# A nanobody against the helical face of a RelE/StbE toxin

An isoleucine sits on a target helix, with leucines to one side and charged residues to the other. It marks our site on a type II toxin-antitoxin mRNA interferase toxin of the RelE/StbE family, from Lactobacillaceae.

Target: MKVFKTKQFDKNFQKYVRSDGDKEKFIQALLILTDGRKLPKNEYHDHQLLHQRNGVRDFHLASDLVVVYYRIIEDRIEFLDVGPHSKVFKKFRKF

Starting nanobody (VHH): QVQLVESGGGSVQAGGSLRLSCAASGSISNASAVGWFRQAPGKEREGVAALSFHLANIYYADSVKGRFTVSLDNAKNTVYLQMNSLKPEDTALYYCAAGEETDDEDILRAAFDYWGQGTQVTVSA

Computed backbone of the complex, before any changes:
Amino acid sequence: MKVFKTKQFDKNFQKYVRSDGDKEKFIQALLILTDGRKLPKNEYHDHQLLHQRNGVRDFHLASDLVVVYYRIIEDRIEFLDVGPHSKVFKKFRKF
Amino acid sequence: QVQLVESGGGSVQAGGSLRLSCAASGSISNASAVGWFRQAPGKEREGVAALSFHLANIYYADSVKGRFTVSLDNAKNTVYLQMNSLKPEDTALYYCAAGEETDDEDILRAAFDYWGQGTQVTVSA
């Protein structure tokens, strides 16, 4: 499984994913996804975006901290953005 | 400020599997990265796998990709290394290490602040 991150994701990860617990929760999600497994819904609330394109999904690290990603079939995941709902959904609702 | 204790080493025939554990006495998320290293007799210590909490990434040495898998149990402050399809070349003393910020390219060659005492893995032909 190849993992890609946009420059936007990297910048916003440093800006918004501040606590050690949130960082650890992201790494756990990354380990699950790269192992080809689904994220536990009760922990991550992983789901497709309503106006999704190309299988765009999100999951939660905290009550107001959302990761947006998509998976290209078989061997690639790309993390697109992370941040508060208002910043992330404003951006991706235009898709 | 973190003590690391490895376990799960042992002897196995080629093609077999072992799972190593690294239990941390402090919160493992306080470190920016955690990794598995190994040293075979007469060889330099080499990085096997690592997690960077700071850089949000997972790393594997090319020699173990597809055979070894890192996992994490947050509740137990424990990192695991699942080793499948073991080869005699995997015979080594395996160490868990934790530390502060590292570069992506060099994490498997990084000097880490805290090290366990190691657990022996021996793979027979």

Every structure and binding outcome here is computed rather than measured. Numbering is sequential along each chain, not by an antibody scheme.

That isoleucine is target I27. At the start, binder L51 rests against I27 and L31, binder F53 against K23, E24 and I27, and binder I58 against L30 and L31. The backbones of binder H54 and A56 hydrogen-bond to target Q14 and K5, respectively. All changes are in the binder, and each mutant is made from and compared with the template, the best design so far.

## The CDR2 loop

What happens with S52N+F53L+L55I+I58F?

Prediction: Computed binding goes far down, and the template stays. Binder S52 and L55 only graze the target, whereas F53 and I58 lie against its helix. Disturbed packing is a plausible cause, but the mutant has no reliable pose to confirm it.

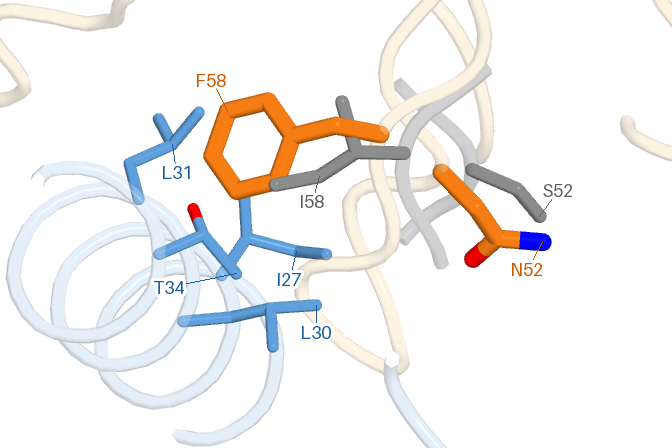
I58F and S52N, overlaid on the template's pose near target I27, L30, L31 and T34, with old side chains gray, new ones orange and target residues blue. Each close-up shows one of several predicted models, with close polar atoms joined by dashes; a bond that most other predictions lack is treated as absent in the text.

How does H54T+N57Y fare?

Prediction: It is strongly disfavored by the calculation and is dropped. In the template, H54 bonds through its backbone to target Q14, and N57 brushes target K5, I27 and L30. A branched threonine could strain the loop, or a tyrosine could crowd it, but the mutant cannot be placed confidently.

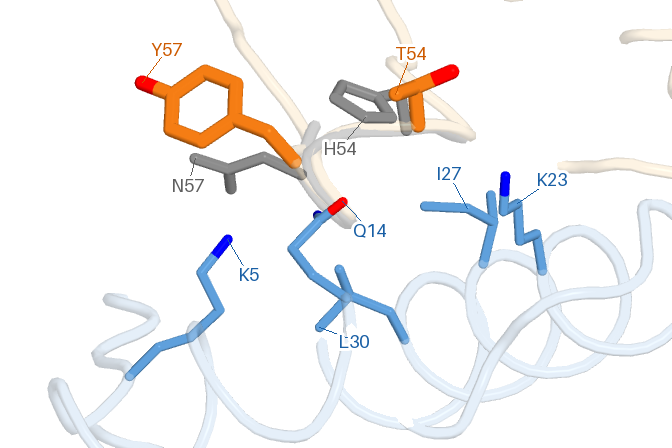
H54T and N57Y beside target K5, Q14, K23, I27 and L30.

## CDR1 and the backbone contacts of CDR2

What does N30S do?

Prediction: Predicted affinity increases, and this mutant becomes the template. Asparagine and the smaller serine both just skim target D20, so the contacts do not explain the gain.

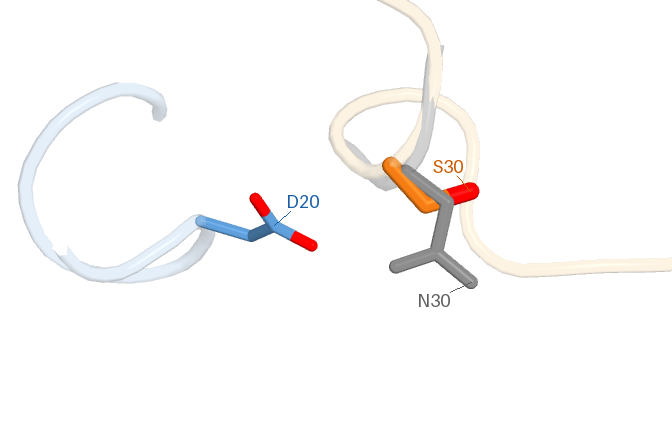
N30S beside target D20.

What follows from S30N+A56Y?

Prediction: The mutant is less likely to bind, by the model, and is set aside. Binder Y56 keeps alanine's backbone bond to target K5 and its packing against F13 and F26, and also reaches K23 and I27. Binder N57, I58 and T69 gain contacts with target V3, T34 and D35, respectively.

However, binder S29 and F53 lose their packing against target E24, H54 loses its bond to target Q14, and N30 has no lasting contact. The large ring may shift the binder, though undoing N30S could also account for the decline. New contacts alone do not make a better design.

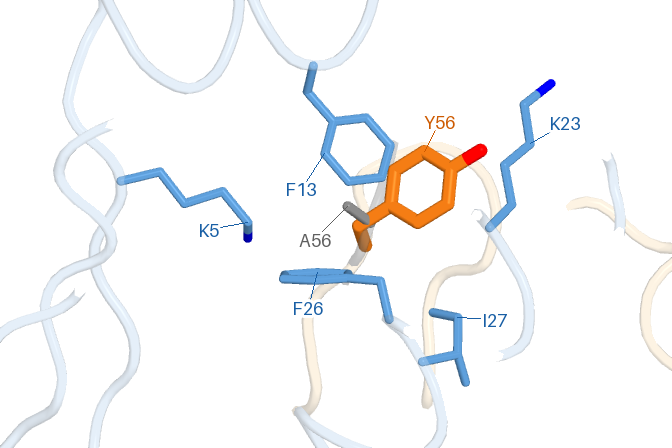
A56Y among target K5, F13, K23, F26 and I27.

And V34I+H54G?

Prediction: Computed binding goes down, so the template stands. Binder position 34 makes no lasting target contact with either residue, and G54 retains the backbone bond to target Q14. Glycine may loosen the loop, or isoleucine may alter the nanobody's internal packing; the contacts cannot tell us.

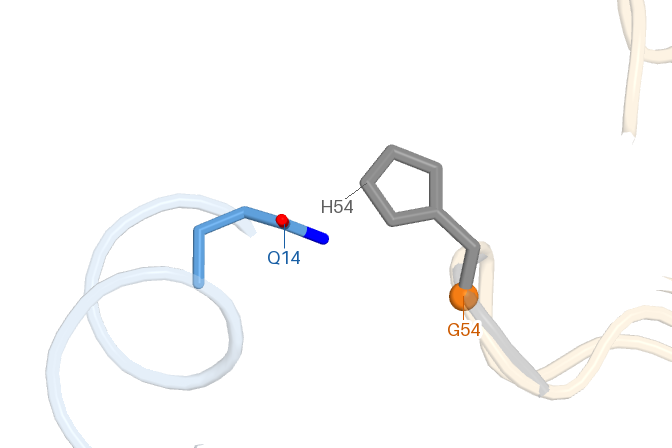
H54G beside target Q14.

What comes of S29A+D103R?

Prediction: The pair is favored by the calculation and is carried forward. Binder S29 packs against target E24 and hydrogen-bonds to it. A29 bonds to E24 through its backbone and packs against both D20 and E24, suggesting that a methyl group fits this edge well. Position 103, in CDR3, has no stable target contact before or after, but its charge reversal could still matter, so neither change gets sole credit.

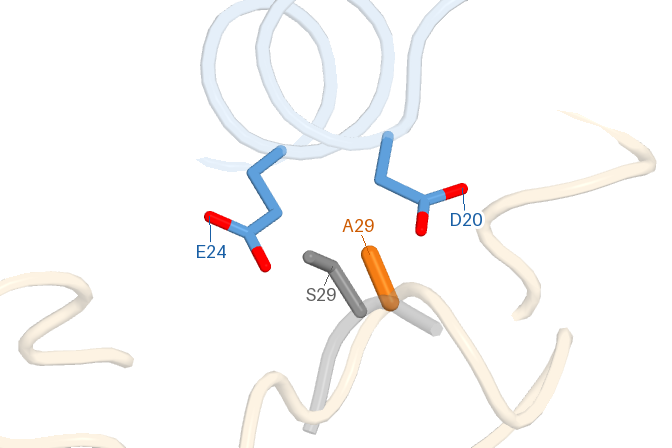
S29A beside target D20 and E24.

How does the model respond to H54G+L55G?

Prediction: Predicted affinity decreases sharply, and neither change is kept. The template's H54 bonds to target Q14 and its L55 grazes target K5, while the mutant finds no dependable pose. Consecutive glycines may leave the loop too flexible to present its backbone to the target.

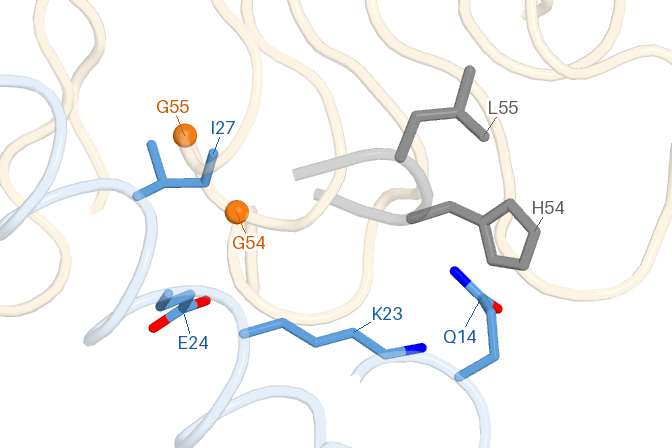
H54G and L55G, overlaid on the template's pose near target Q14, K23, E24 and I27.

## The flanks of CDR2

What about I28V+L51W?

Prediction: By the model, this mutant is far less likely to bind, and it is discarded. Binder I28 only brushes target E24, but L51 sits against the hydrophobic target pair I27 and L31. Tryptophan may be too bulky there, although the new pose is uncertain and the change is not tested alone.

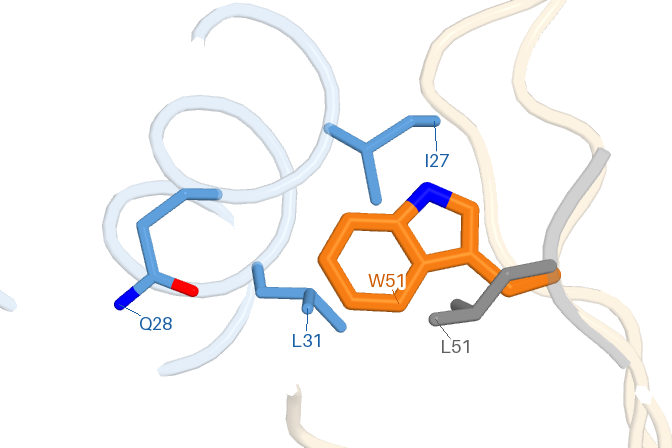
L51W, overlaid on the template's pose near target I27, Q28 and L31.

Where does L55V lead?

Prediction: Computed binding goes down, and leucine stays. Leucine lightly touches target K5, and valine lightly touches K5 and Q14, which explains little. Valine branches next to the backbone and may suit the loop's shape less well.

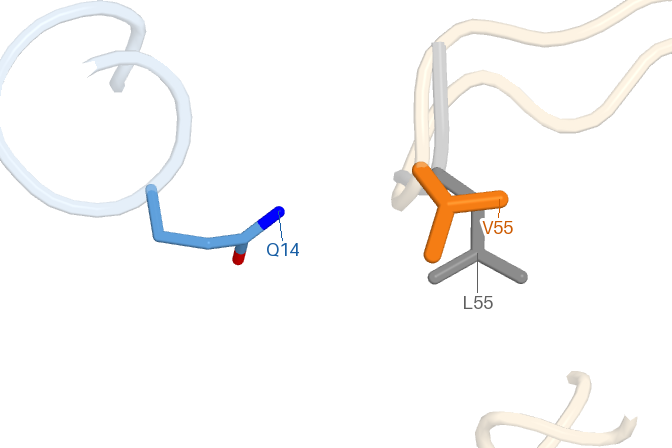
L55V beside target Q14.

What is the effect of N57S?

Prediction: Predicted affinity is about the same, and the template keeps N57. In this template the asparagine hydrogen-bonds to target K5, on a strand, and serine does likewise. Either small polar residue seems able to partner the lysine.

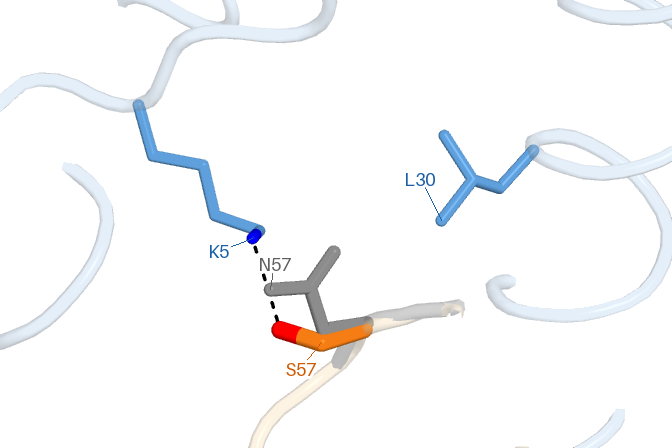
N57S beside target K5 and L30.

## The acidic edge and the adjoining helix surface

How does A29K compare?

Prediction: It is heavily disfavored by the calculation, so alanine remains. Lysine packs against target E24 and forms a salt bridge with it, but alanine's backbone bond to E24 and packing against target D20 are gone. A close fit appears to matter more here than complementary charge.

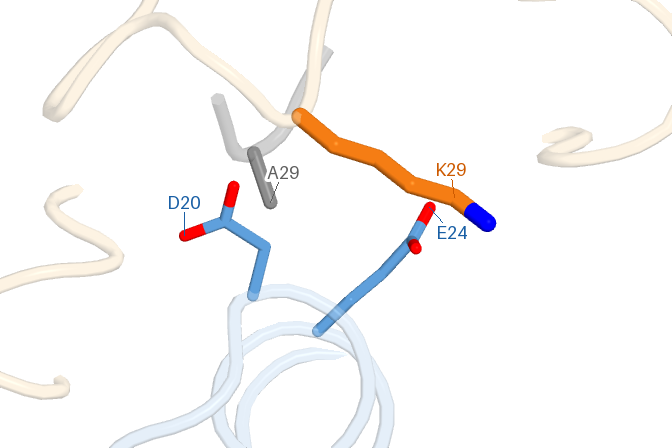
A29K beside target D20 and E24.

What do we get from S30L+F53P+L55F+A56V?

Prediction: Computed binding falls steeply, and the template is unchanged. Binder S30 and L55 make only glancing contacts, but F53 covers target K23, E24 and I27, and A56 nestles against target F13 and F26. Proline removes the ring and constrains the backbone, while the other changes add bulk. With no trustworthy pose, any of them could be responsible.

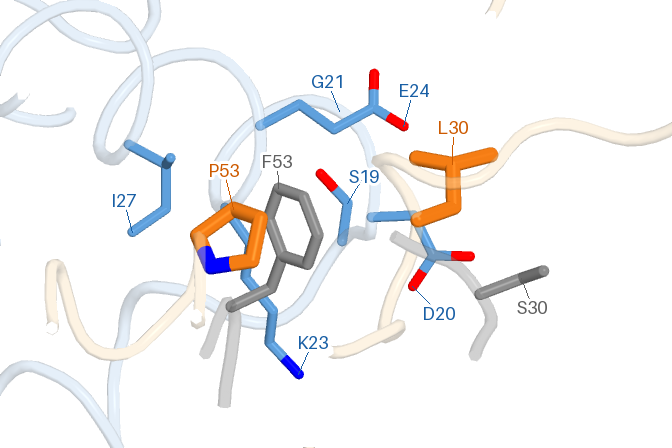
S30L and F53P, overlaid on the template's pose near target S19, D20, G21, K23, E24 and I27.

And from A29H+S30A+L51V+H54F?

Prediction: Predicted affinity decreases greatly, and the mutant is dropped. Its placement is unresolved. Histidine may crowd target D20 and E24, where binder A29 fits with S30 nearby, and valine may fall short of target I27 and L31. Replacing H54, whose backbone meets target Q14, adds another possible cause.

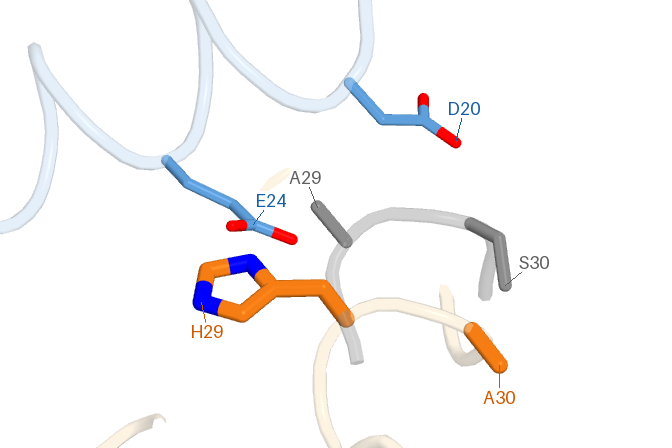
A29H and S30A beside target D20 and E24.

## In and around the hydrophobic patch

What does S52N+N57S+A111N+D113N bring?

Prediction: The mutant is more likely to bind, by the model, and becomes the template. Binder position 52 still grazes target I27, position 57 still bonds to target K5, and CDR3 positions 111 and 113 still lack lasting contacts. N57S alone makes little difference, so the gain presumably involves the other changes or their combination. The contacts do not reveal how.

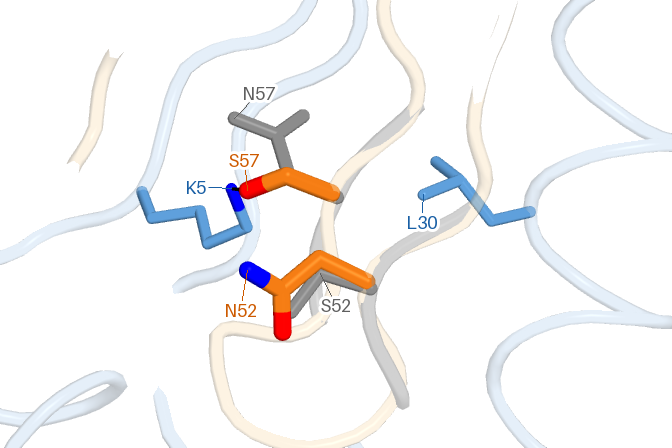
N57S and S52N, shown with target K5 and L30.

How does L51F+F53W+S57G+I58M turn out?

Prediction: The calculation strongly disfavors it, and the template holds. Binder L51, F53 and I58 together cover target I27, L30 and L31, while S57 bonds to target K5. The mutant has no convincing pose. Larger rings and methionine keep the surface hydrophobic but may spoil its shape, and glycine removes a hydroxyl while adding flexibility.

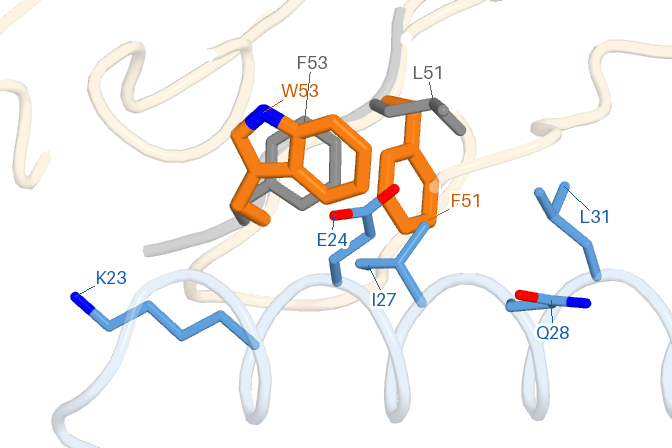
F53W and L51F, overlaid on the template's pose near target K23, E24, I27, Q28 and L31.

What happens with A31F+S32N?

Prediction: Computed binding is essentially level, and the pair is not adopted. Neither CDR1 position holds a contact with the target before or after, which may be why even a large ring is tolerated.

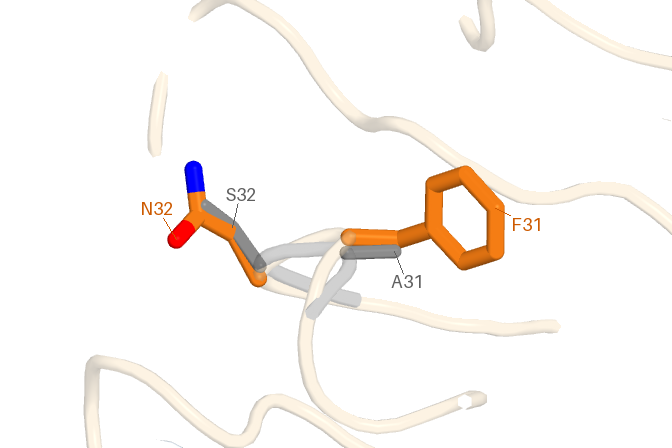
A31F and S32N, with no target residue close enough to be drawn.

## The whole interface

The best design carries S29A+N30S+S52N+N57S+D103R+A111N+D113N. By the model it is far more likely to bind than the starting nanobody, though confidence in its predicted interface is moderate.

Final sequence: QVQLVESGGGSVQAGGSLRLSCAASGSIASASAVGWFRQAPGKEREGVAALNFHLASIYYADSVKGRFTVSLDNAKNTVYLQMNSLKPEDTALYYCAAGEETRDEDILRANFNYWGQGTQVTVSA

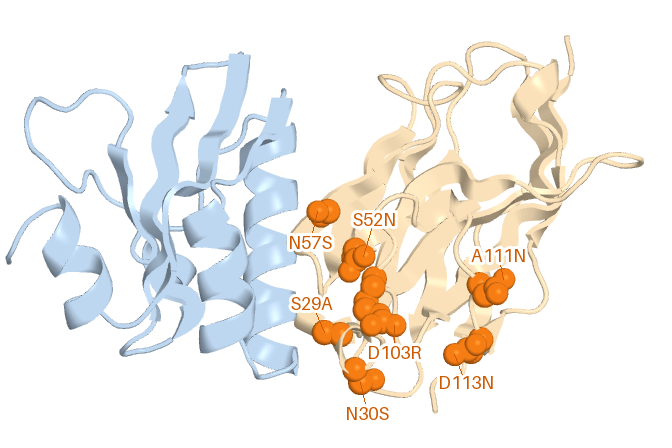
The final complex, with the target pale blue, the binder pale orange and side chains that differ from the start as orange spheres.

So what does this target want? The predictions favor a closely fitted hydrophobic surface over target I27, L30 and L31, supplied by binder L51, F53 and I58 and joined by framework L72. At the acidic edge they favor small residues: binder A29 against target D20 and E24, with serine next door at position 30. Framework N74 also rests against target E24.

Along CDR2, they favor keeping H54 and A56, whose backbones bond to target Q14 and K5, with leucine between them and the alanine against target F13 and F26. Binder position 57 accepts serine or asparagine as a partner for target K5.

They argue against lysine at binder position 29, despite the nearby acids, and against valine at 55. Glycines at 54 and 55, larger residues at 56, and replacements at 51, 53 or 58 also look best avoided, although that evidence comes only from mutants with several changes.